The target is riboflavin synthase from bacteria, the enzyme that catalyzes the last step of riboflavin biosynthesis. The site combines a helical stretch near the C-terminal end of the chain with neighboring strands and loops, and the binder, an 88-residue minibinder, meets it with its second and third helices.

Target sequence: MFTGIIESEGKLKKIEPVKGDYRMTIQVGKMSLEDVKIGDSIACNGVCLTAIALESDAYVADVSAETLKVTTLGNLQLGAPVNLEKALRLQDRLGGHLVSGHVDGVGEVVAIEQDARSWRYQIRAPKALSRYIAAKGSICINGISLTVNHVDWELFDVNIVPHTRQETTIRTFEVGTQVNLEVDLLARYIERMLTQESDESEKETLTREKLAEHGFG

Starting binder sequence: NIFIEKINNLLERIRKPGLSDKEILDISEEMLELQQAFLKEMKRVRKSGSKKEKKEMKKLRKEFVKKVKEFINIKFEKKLENEERRNQ

Predicted complex (target, then binder):
Amino acid sequence: MFTGIIESEGKLKKIEPVKGDYRMTIQVGKMSLEDVKIGDSIACNGVCLTAIALESDAYVADVSAETLKVTTLGNLQLGAPVNLEKALRLQDRLGGHLVSGHVDGVGEVVAIEQDARSWRYQIRAPKALSRYIAAKGSICINGISLTVNHVDWELFDVNIVPHTRQETTIRTFEVGTQVNLEVDLLARYIERMLTQESDESEKETLTREKLAEHGFG
Amino acid sequence: NIFIEKINNLLERIRKPGLSDKEILDISEEMLELQQAFLKEMKRVRKSGSKKEKKEMKKLRKEFVKKVKEFINIKFEKKLENEERRNQ
Repeated sequence: MFTGIIESEGKLKKIEPVKGDYRMTIQVGKMSLEDVKIGDSIACNGVCLTAIALESDAYVADVSAETLKVTTLGNLQLGAPVNLEKALRLQDRLGGHLVSGHVDGVGEVVAIEQDARSWRYQIRAPKALSRYIAAKGSICINGISLTVNHVDWELFDVNIVPHTRQETTIRTFEVGTQVNLEVDLLARYIERMLTQESDESEKETLTREKLAEHGFG
Repeated sequence: NIFIEKINNLLERIRKPGLSDKEILDISEEMLELQQAFLKEMKRVRKSGSKKEKKEMKKLRKEFVKKVKEFINIKFEKKLENEERRNQ
């Protein structure tokens, strides 16, 4: 479980095929690995990755081909910056919201505007996700916990304060940038309650659970 | 009803002044667990509930969803308050 508060900006150091999957080595930047053990989870651009090895300044994770296909990880170039967050520790002053680290889809930046001291980013979500995105709700964009200000069908905007823009990869976003989206779990369960009157909902739940367990293949 | 009692308790707790970000996250986790439990009960009533239970669940679902939406709005306000305090 994560919060969407980015601890460090890292870099993709290496990616190599391993028996039908891929192995990524990610330099962690200023994030400390001293409290990280093999088997711990570190989110990379909002994607929950399990550390299988640790180097002095990097962690190594196996990533399925399916995960590369359905997230922006498959489009990363070597040296590309990434947002990193260690799995949740109980601490005071945590911001953000509850983030699973399981990306729901890929969105696209369609507008960027300065709004006083902040920046407004407008994102197009996949149509399948639009029902889960609501004003005043939370959304996770490339691992960054953000508040939704306005929604117009599949378009939504977020307001980015100067600190967030400086401390995350969001400063590198341009119109056309693809981003990982995870919708707020509270909102997802509201939609489940509103639609839970048919066997169709049960089939969808079972299918998604199987994809989550085996969602790499 | 136990679900309405539990969600009213969570609403009361999230309304308290001066909540830390950790407290907001802890209460939000309890809300998520309550939603999951409610979904399990909705499934049970759909599969094996009486006509009376199904009718009661329809009313209960509407009330519960309304209260979850209220919780989300209050959480949003509390997070903004905490962000403002940190950014002084």

All structures and changes in binding described here come from computational prediction, not from laboratory measurement. Each variant makes one change to the binder and is compared with the reference, the best design so far, which is initially the starting design.

## Variant 1: Q35N

Binder Q35, in helix 2, hydrogen bonds to the backbone of target L186 and packs against L186, Y189 and M193. Q35N shortens it by one methylene group. The modelled interface is essentially unchanged, and the reference stays. N35 still reaches Y189 and M193 but not L186, and elsewhere the salt bridge from binder K75 to target D184 is lost. The backbone hydrogen bond appears dispensable.

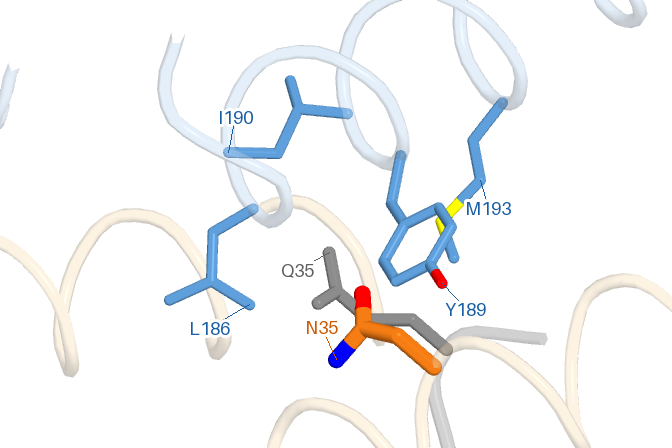
Q35N with target L186, Y189, I190 and M193, showing the old side chain in gray, the new one in orange and the target residues in blue. Throughout, dashed lines are the polar contacts of just the one model drawn; only those that persist from model to model count as bonds in the text.

## Variant 2: F64H

F64H puts a smaller, more polar ring in helix 3, where the binder's phenylalanine rests against target M193. The change is computed to be unfavorable and is not kept. The model cannot place this variant reliably, so its contacts are unknown. An imidazole is probably a poorer partner than a phenyl ring for the nonpolar methionine side chain.

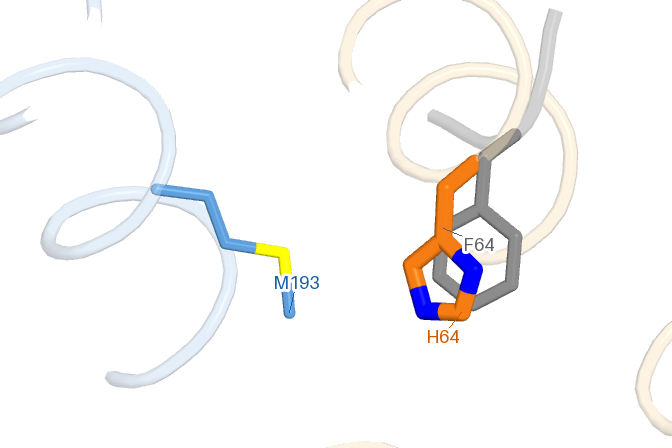
F64H beside target M193.

## Variant 3: K22R

Binder K22, in helix 2, only grazes target L90, and K22R retains its positive charge. By the model, the variant is about as likely to bind as the reference, which is retained. R22 lies against target L94, but this contact at the margin of the interface seems to add little.

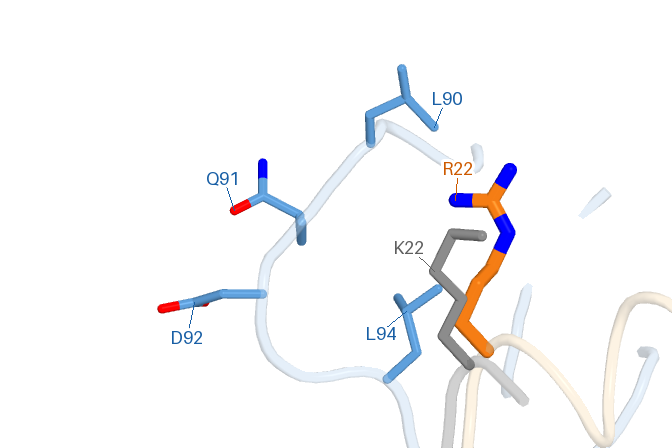
K22R with target L90, Q91, D92 and L94.

## Variant 4: Q35M

Q35M replaces the binder amide that bonds to the backbone of target L186 with a flexible, nonpolar side chain of similar length. Predicted affinity stays about level, and Q35 remains. M35 contacts target Y189, I190 and M193, while binder M31 loses its contact with L186. Nonpolar packing may be an adequate substitute for the glutamine's interactions.

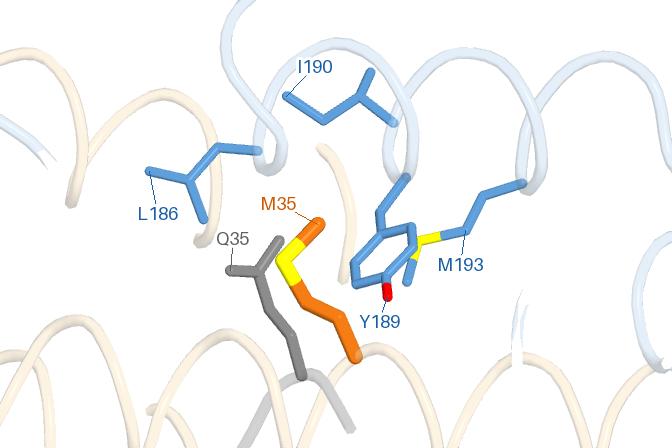
Q35M among target L186, Y189, I190 and M193.

## Variant 5: V65I

In helix 3, binder V65 sits against target M193 and L194, and V65I enlarges it by one carbon. The change is computed to be neutral and is not adopted. I65 touches the same residues, while binder L39 no longer meets M193. The extra carbon apparently fits but finds no new partner.

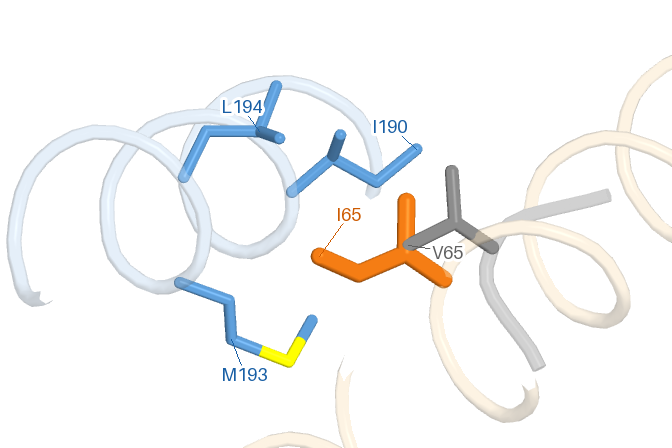
V65I with target I190, M193 and L194.

## Variant 6: K79Q

Binder K79, in helix 3, lies against target G96 and hydrogen bonds to its backbone and to S138. K79Q removes the charge while keeping a polar tip. The modelled interface neither improves nor deteriorates appreciably, so the reference stands. Q79 keeps only the bond to the G96 backbone, suggesting that neither the charge nor the S138 bond is essential.

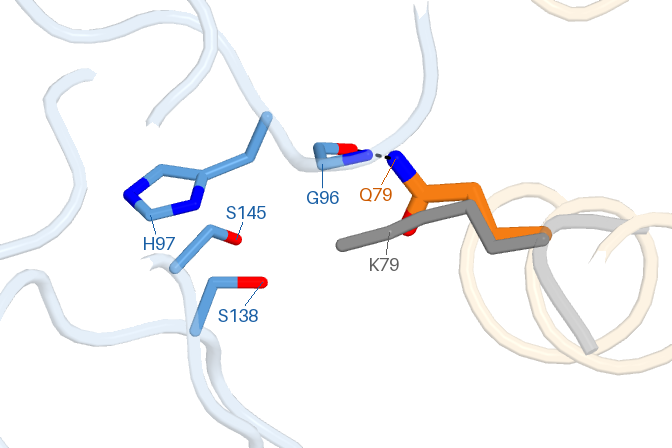
K79Q near target G96, H97, S138 and S145.

## Variant 7: L25K

L25K introduces a charge in helix 2, where the binder's leucine packs against target loop residues H97 and L98. The variant is far less likely to bind, by the model, and is discarded. No dependable bound arrangement is predicted. The likely cost is twofold: a branched nonpolar contact is removed, and a charged group would have to shed water to take its place.

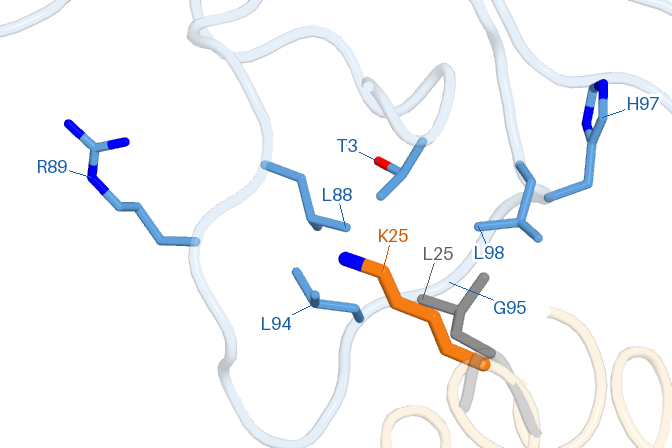
L25K, overlaid on the reference pose, with target residues including L94, G95, H97 and L98.

## Variant 8: L32R

Binder L32, in helix 2, nestles against L185, L186 and Y189 on the target helix. L32R substitutes a long, positively charged side chain. This is expected to reduce affinity sharply, and L32 is retained. The model settles on no clear binding mode, plausibly because this hydrophobic patch offers a guanidinium group neither room nor a compensating charge.

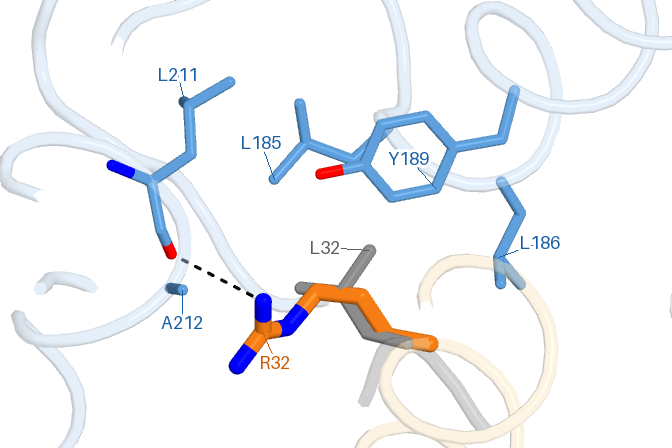
L32R with target L185, L186, Y189, L211 and A212.

## Variant 9: D21H

D21H replaces a binder aspartate in helix 2 that touches target L94 and G95 and hydrogen bonds to the G95 backbone. Little effect on affinity is expected, and the change is not carried forward. H21 preserves the packing without the hydrogen bond, and binder K79 loses its packing against target G96. This loop contact does not seem to require an acidic residue.

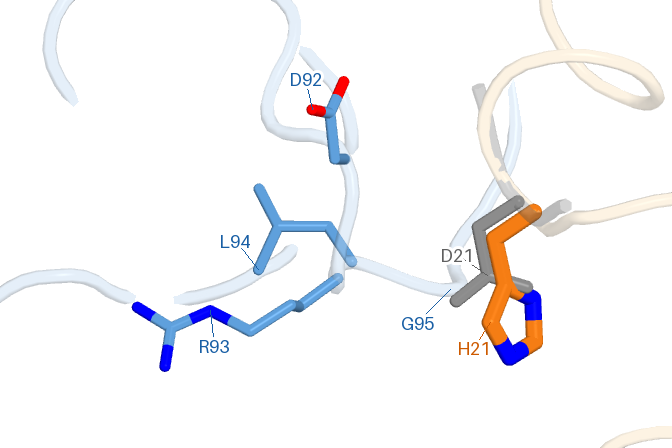
D21H alongside target D92, R93, L94 and G95.

## Variant 10: Q35F

Q35F places an aromatic ring where the binder's glutamine fits among target L186, Y189 and M193. The modelled interface deteriorates severely, and the variant is dropped. Its placement is too uncertain for contacts to be assigned. Since asparagine and methionine are both tolerated, the problem is more likely the ring's bulk and rigidity than the loss of polarity.

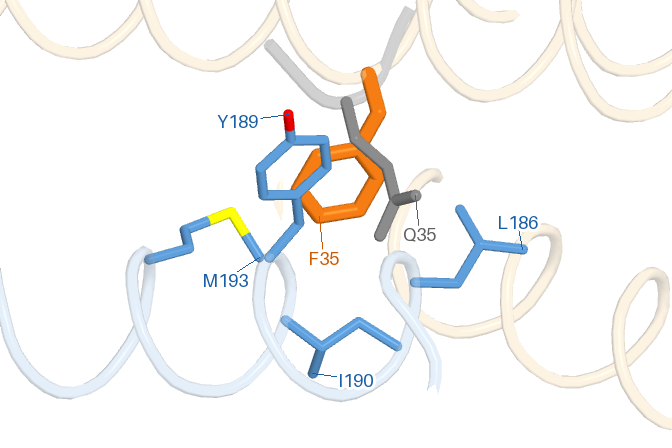
Q35F with target L186, Y189, I190 and M193.

## Variant 11: V65W

V65W exchanges the compact binder valine facing target M193 and L194 for the largest aromatic side chain. The computed effect is strongly unfavorable, leaving the reference in place. The prediction yields no trustworthy complex. Given that isoleucine is accommodated, the space between the helices probably admits one more carbon but not an indole.

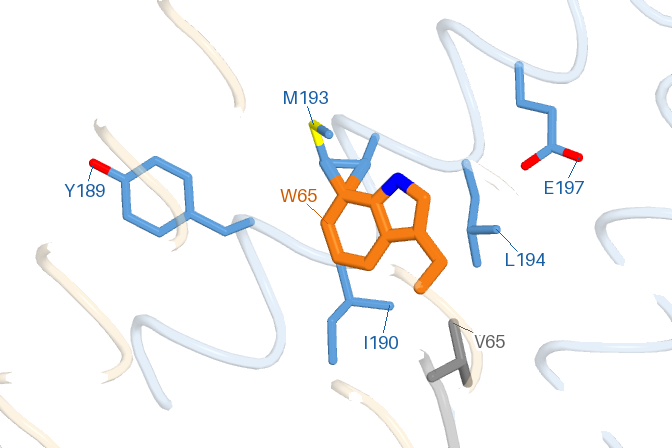
V65W with target Y189, I190, M193, L194 and E197.

## Variant 12: K79L

With K79L, the binder lysine that bonds to target G96 and S138 becomes purely nonpolar. The model makes this variant less likely to bind, and it is set aside. Its position on the target is unresolved. Unlike glutamine, leucine may cover polar backbone and serine groups while offering them nothing in place of water.

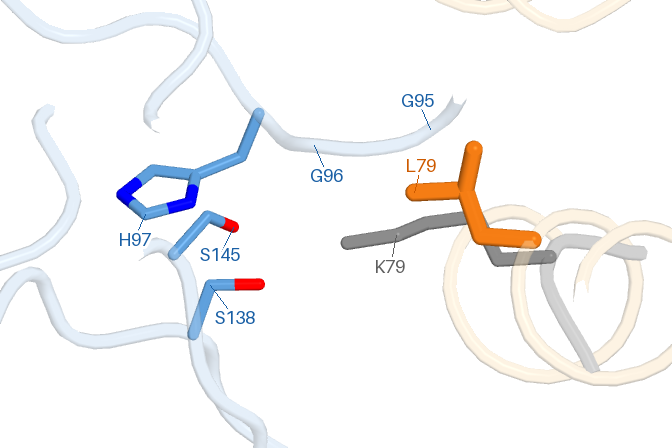
K79L near target G95, G96, H97, S138 and S145.

## Variant 13: K79T

K79T gives the same binder position a short, hydroxyl-bearing side chain in place of the lysine that reaches target G96 and S138. The change is neutral in the model, and K79 stays. T79 makes only glancing contact with G96, and binder M42 and R61 lose packing against target Q196 and E197, respectively. The lysine's hydrogen bonds thus appear optional, which points to leucine's nonpolar bulk as the source of its penalty.

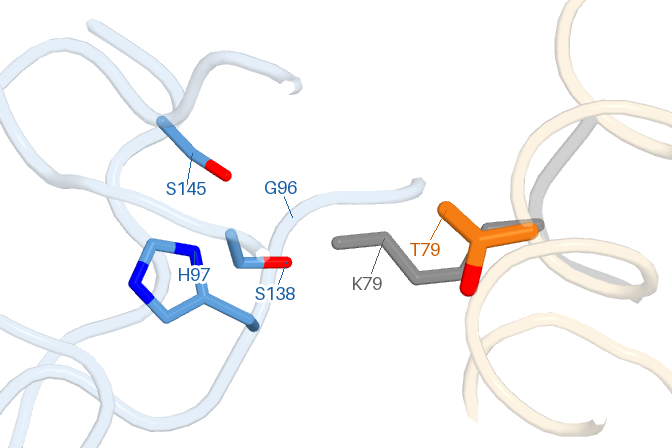
K79T with target G96, H97, S138 and S145.

## Variant 14: R46N

Binder R46, late in helix 2, hydrogen bonds to the backbone of target Q196 and touches S198. R46N makes it shorter and uncharged. Expected affinity is much the same, and the reference is unchanged. N46 has no persistent contact with the target, so the arginine's interactions, probably exposed to water, seem to contribute little.

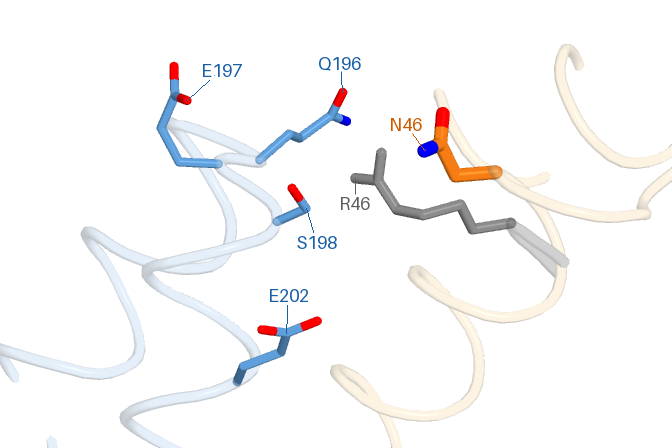
R46N with target Q196, E197, S198 and E202.

## Variant 15: F76W

Binder F76, in helix 3, rests on target strand residues K136 and T147. F76W enlarges the ring system and adds a hydrogen bond donor. The modelled interface improves greatly, and this variant becomes the reference.

W76 spreads across target A134, K136 and G137 and hydrogen bonds to D184. Elsewhere, binder I72 gains contact with target I190, and binder K79 loses its bond to S138. The indole probably suits this mixed surface because its broad face covers small residues and the lysine's aliphatic stem while its NH pairs with the aspartate. The shares of packing and hydrogen bonding cannot be separated here.

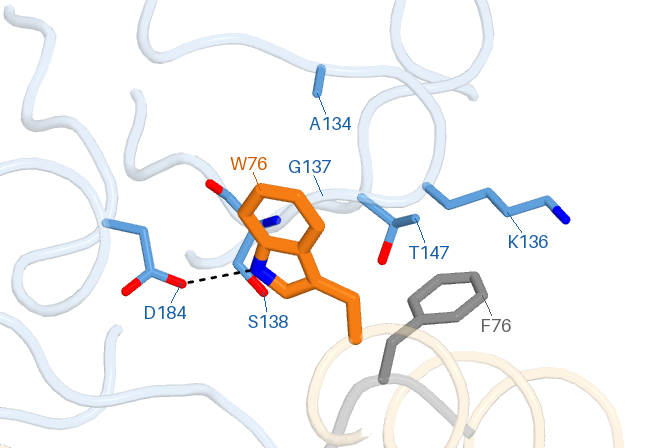
F76W with target A134, K136, G137, S138, T147 and D184.

## Variant 16: V68S

On the reference carrying W76, V68S replaces a binder valine in helix 3 that contacts target I190 with a smaller, polar residue. The change is expected to enhance affinity and is carried forward into a new reference. S68 still touches I190, whereas binder I72 no longer does. These contacts do not explain the gain, although a smaller side chain might let the helices settle together more comfortably.

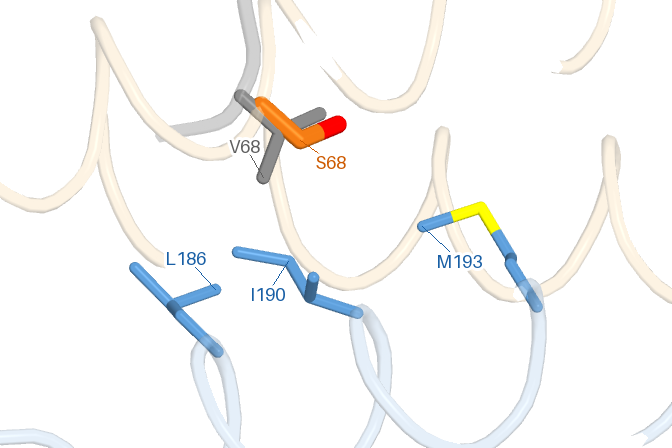
V68S with target L186, I190 and M193.

## Variant 17: K58R

Binder K58, in helix 3, just brushes target E197. K58R exchanges its amine for a guanidinium group. The variant is no more or less likely to bind, by the model, and is not retained. R58 forms a salt bridge with target E204, but such peripheral ion pairs compete with water, which may explain the lack of benefit.

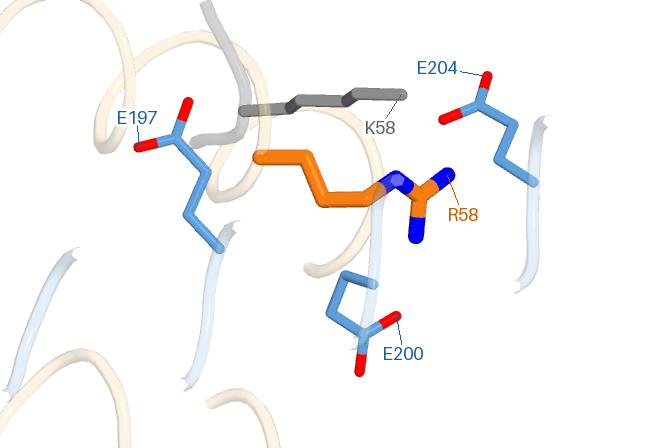
K58R near target E197, E200 and E204.

## Variant 18: V65I

V65I is now made in the presence of S68 and W76, again extending the binder side chain that meets target M193 and L194. The modelled interface holds steady, and the reference keeps V65. I65 has the same partners, while binder R61 gains hydrogen bonds to their backbones and binder I72 regains target I190. Added contacts evidently need not raise predicted affinity.

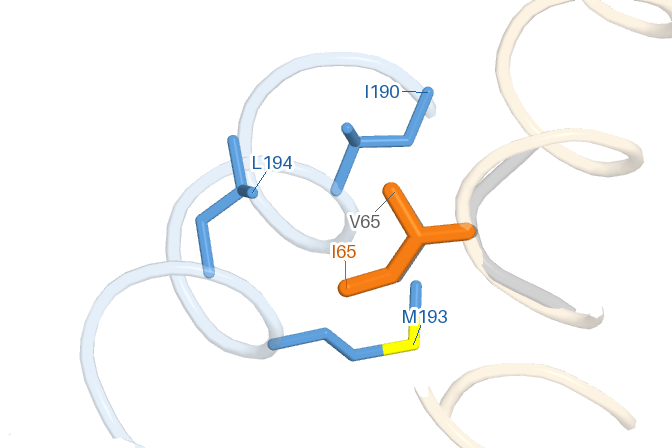
V65I beside target I190, M193 and L194.

## Overall design and target preferences

The best design is variant 16, which carries F76W and V68S. Its complex is predicted with confidence, and by the model it is far more likely to bind than the starting design.

Final binder sequence: NIFIEKINNLLERIRKPGLSDKEILDISEEMLELQQAFLKEMKRVRKSGSKKEKKEMKKLRKEFVKKSKEFINIKWEKKLENEERRNQ

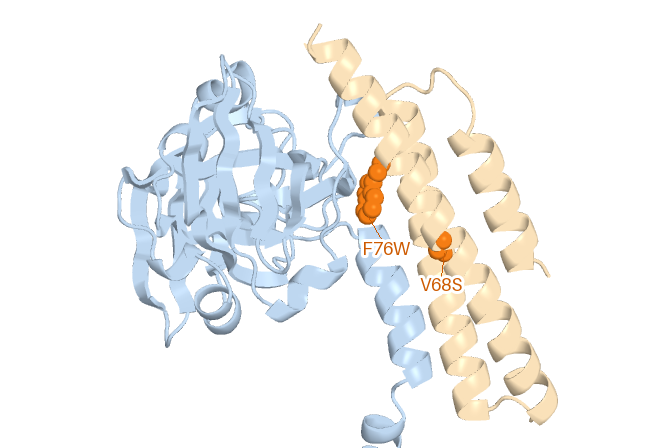
The whole final complex, with the target in pale blue, the binder in pale orange and the side chains changed by V68S and F76W as orange spheres.

The predictions favor a binder that lays a largely nonpolar face along target L185, L186, Y189, I190, M193 and L194 and over the loop at H97 and L98. Binder L25, L32 and F64 appear to carry this face, and are preferred to the charged or polar replacements tried. Beside it, the model strongly favors tryptophan at binder position 76, where it both packs around target K136 and bonds to D184. At position 68, serine is preferred to valine despite the nonpolar neighbor I190.

Fit appears to matter as much as hydrophobicity. Binder position 35 accepts a modest or flexible side chain, polar or not, position 65 a compact aliphatic one, and position 79 polar side chains of several lengths. The changes tried at peripheral positions 21, 22, 46 and 58 make little computed difference. The predictions favor avoiding positive charge at 25 and 32, bulky aromatic rings at 35 and 65, histidine at 64 and leucine at 79.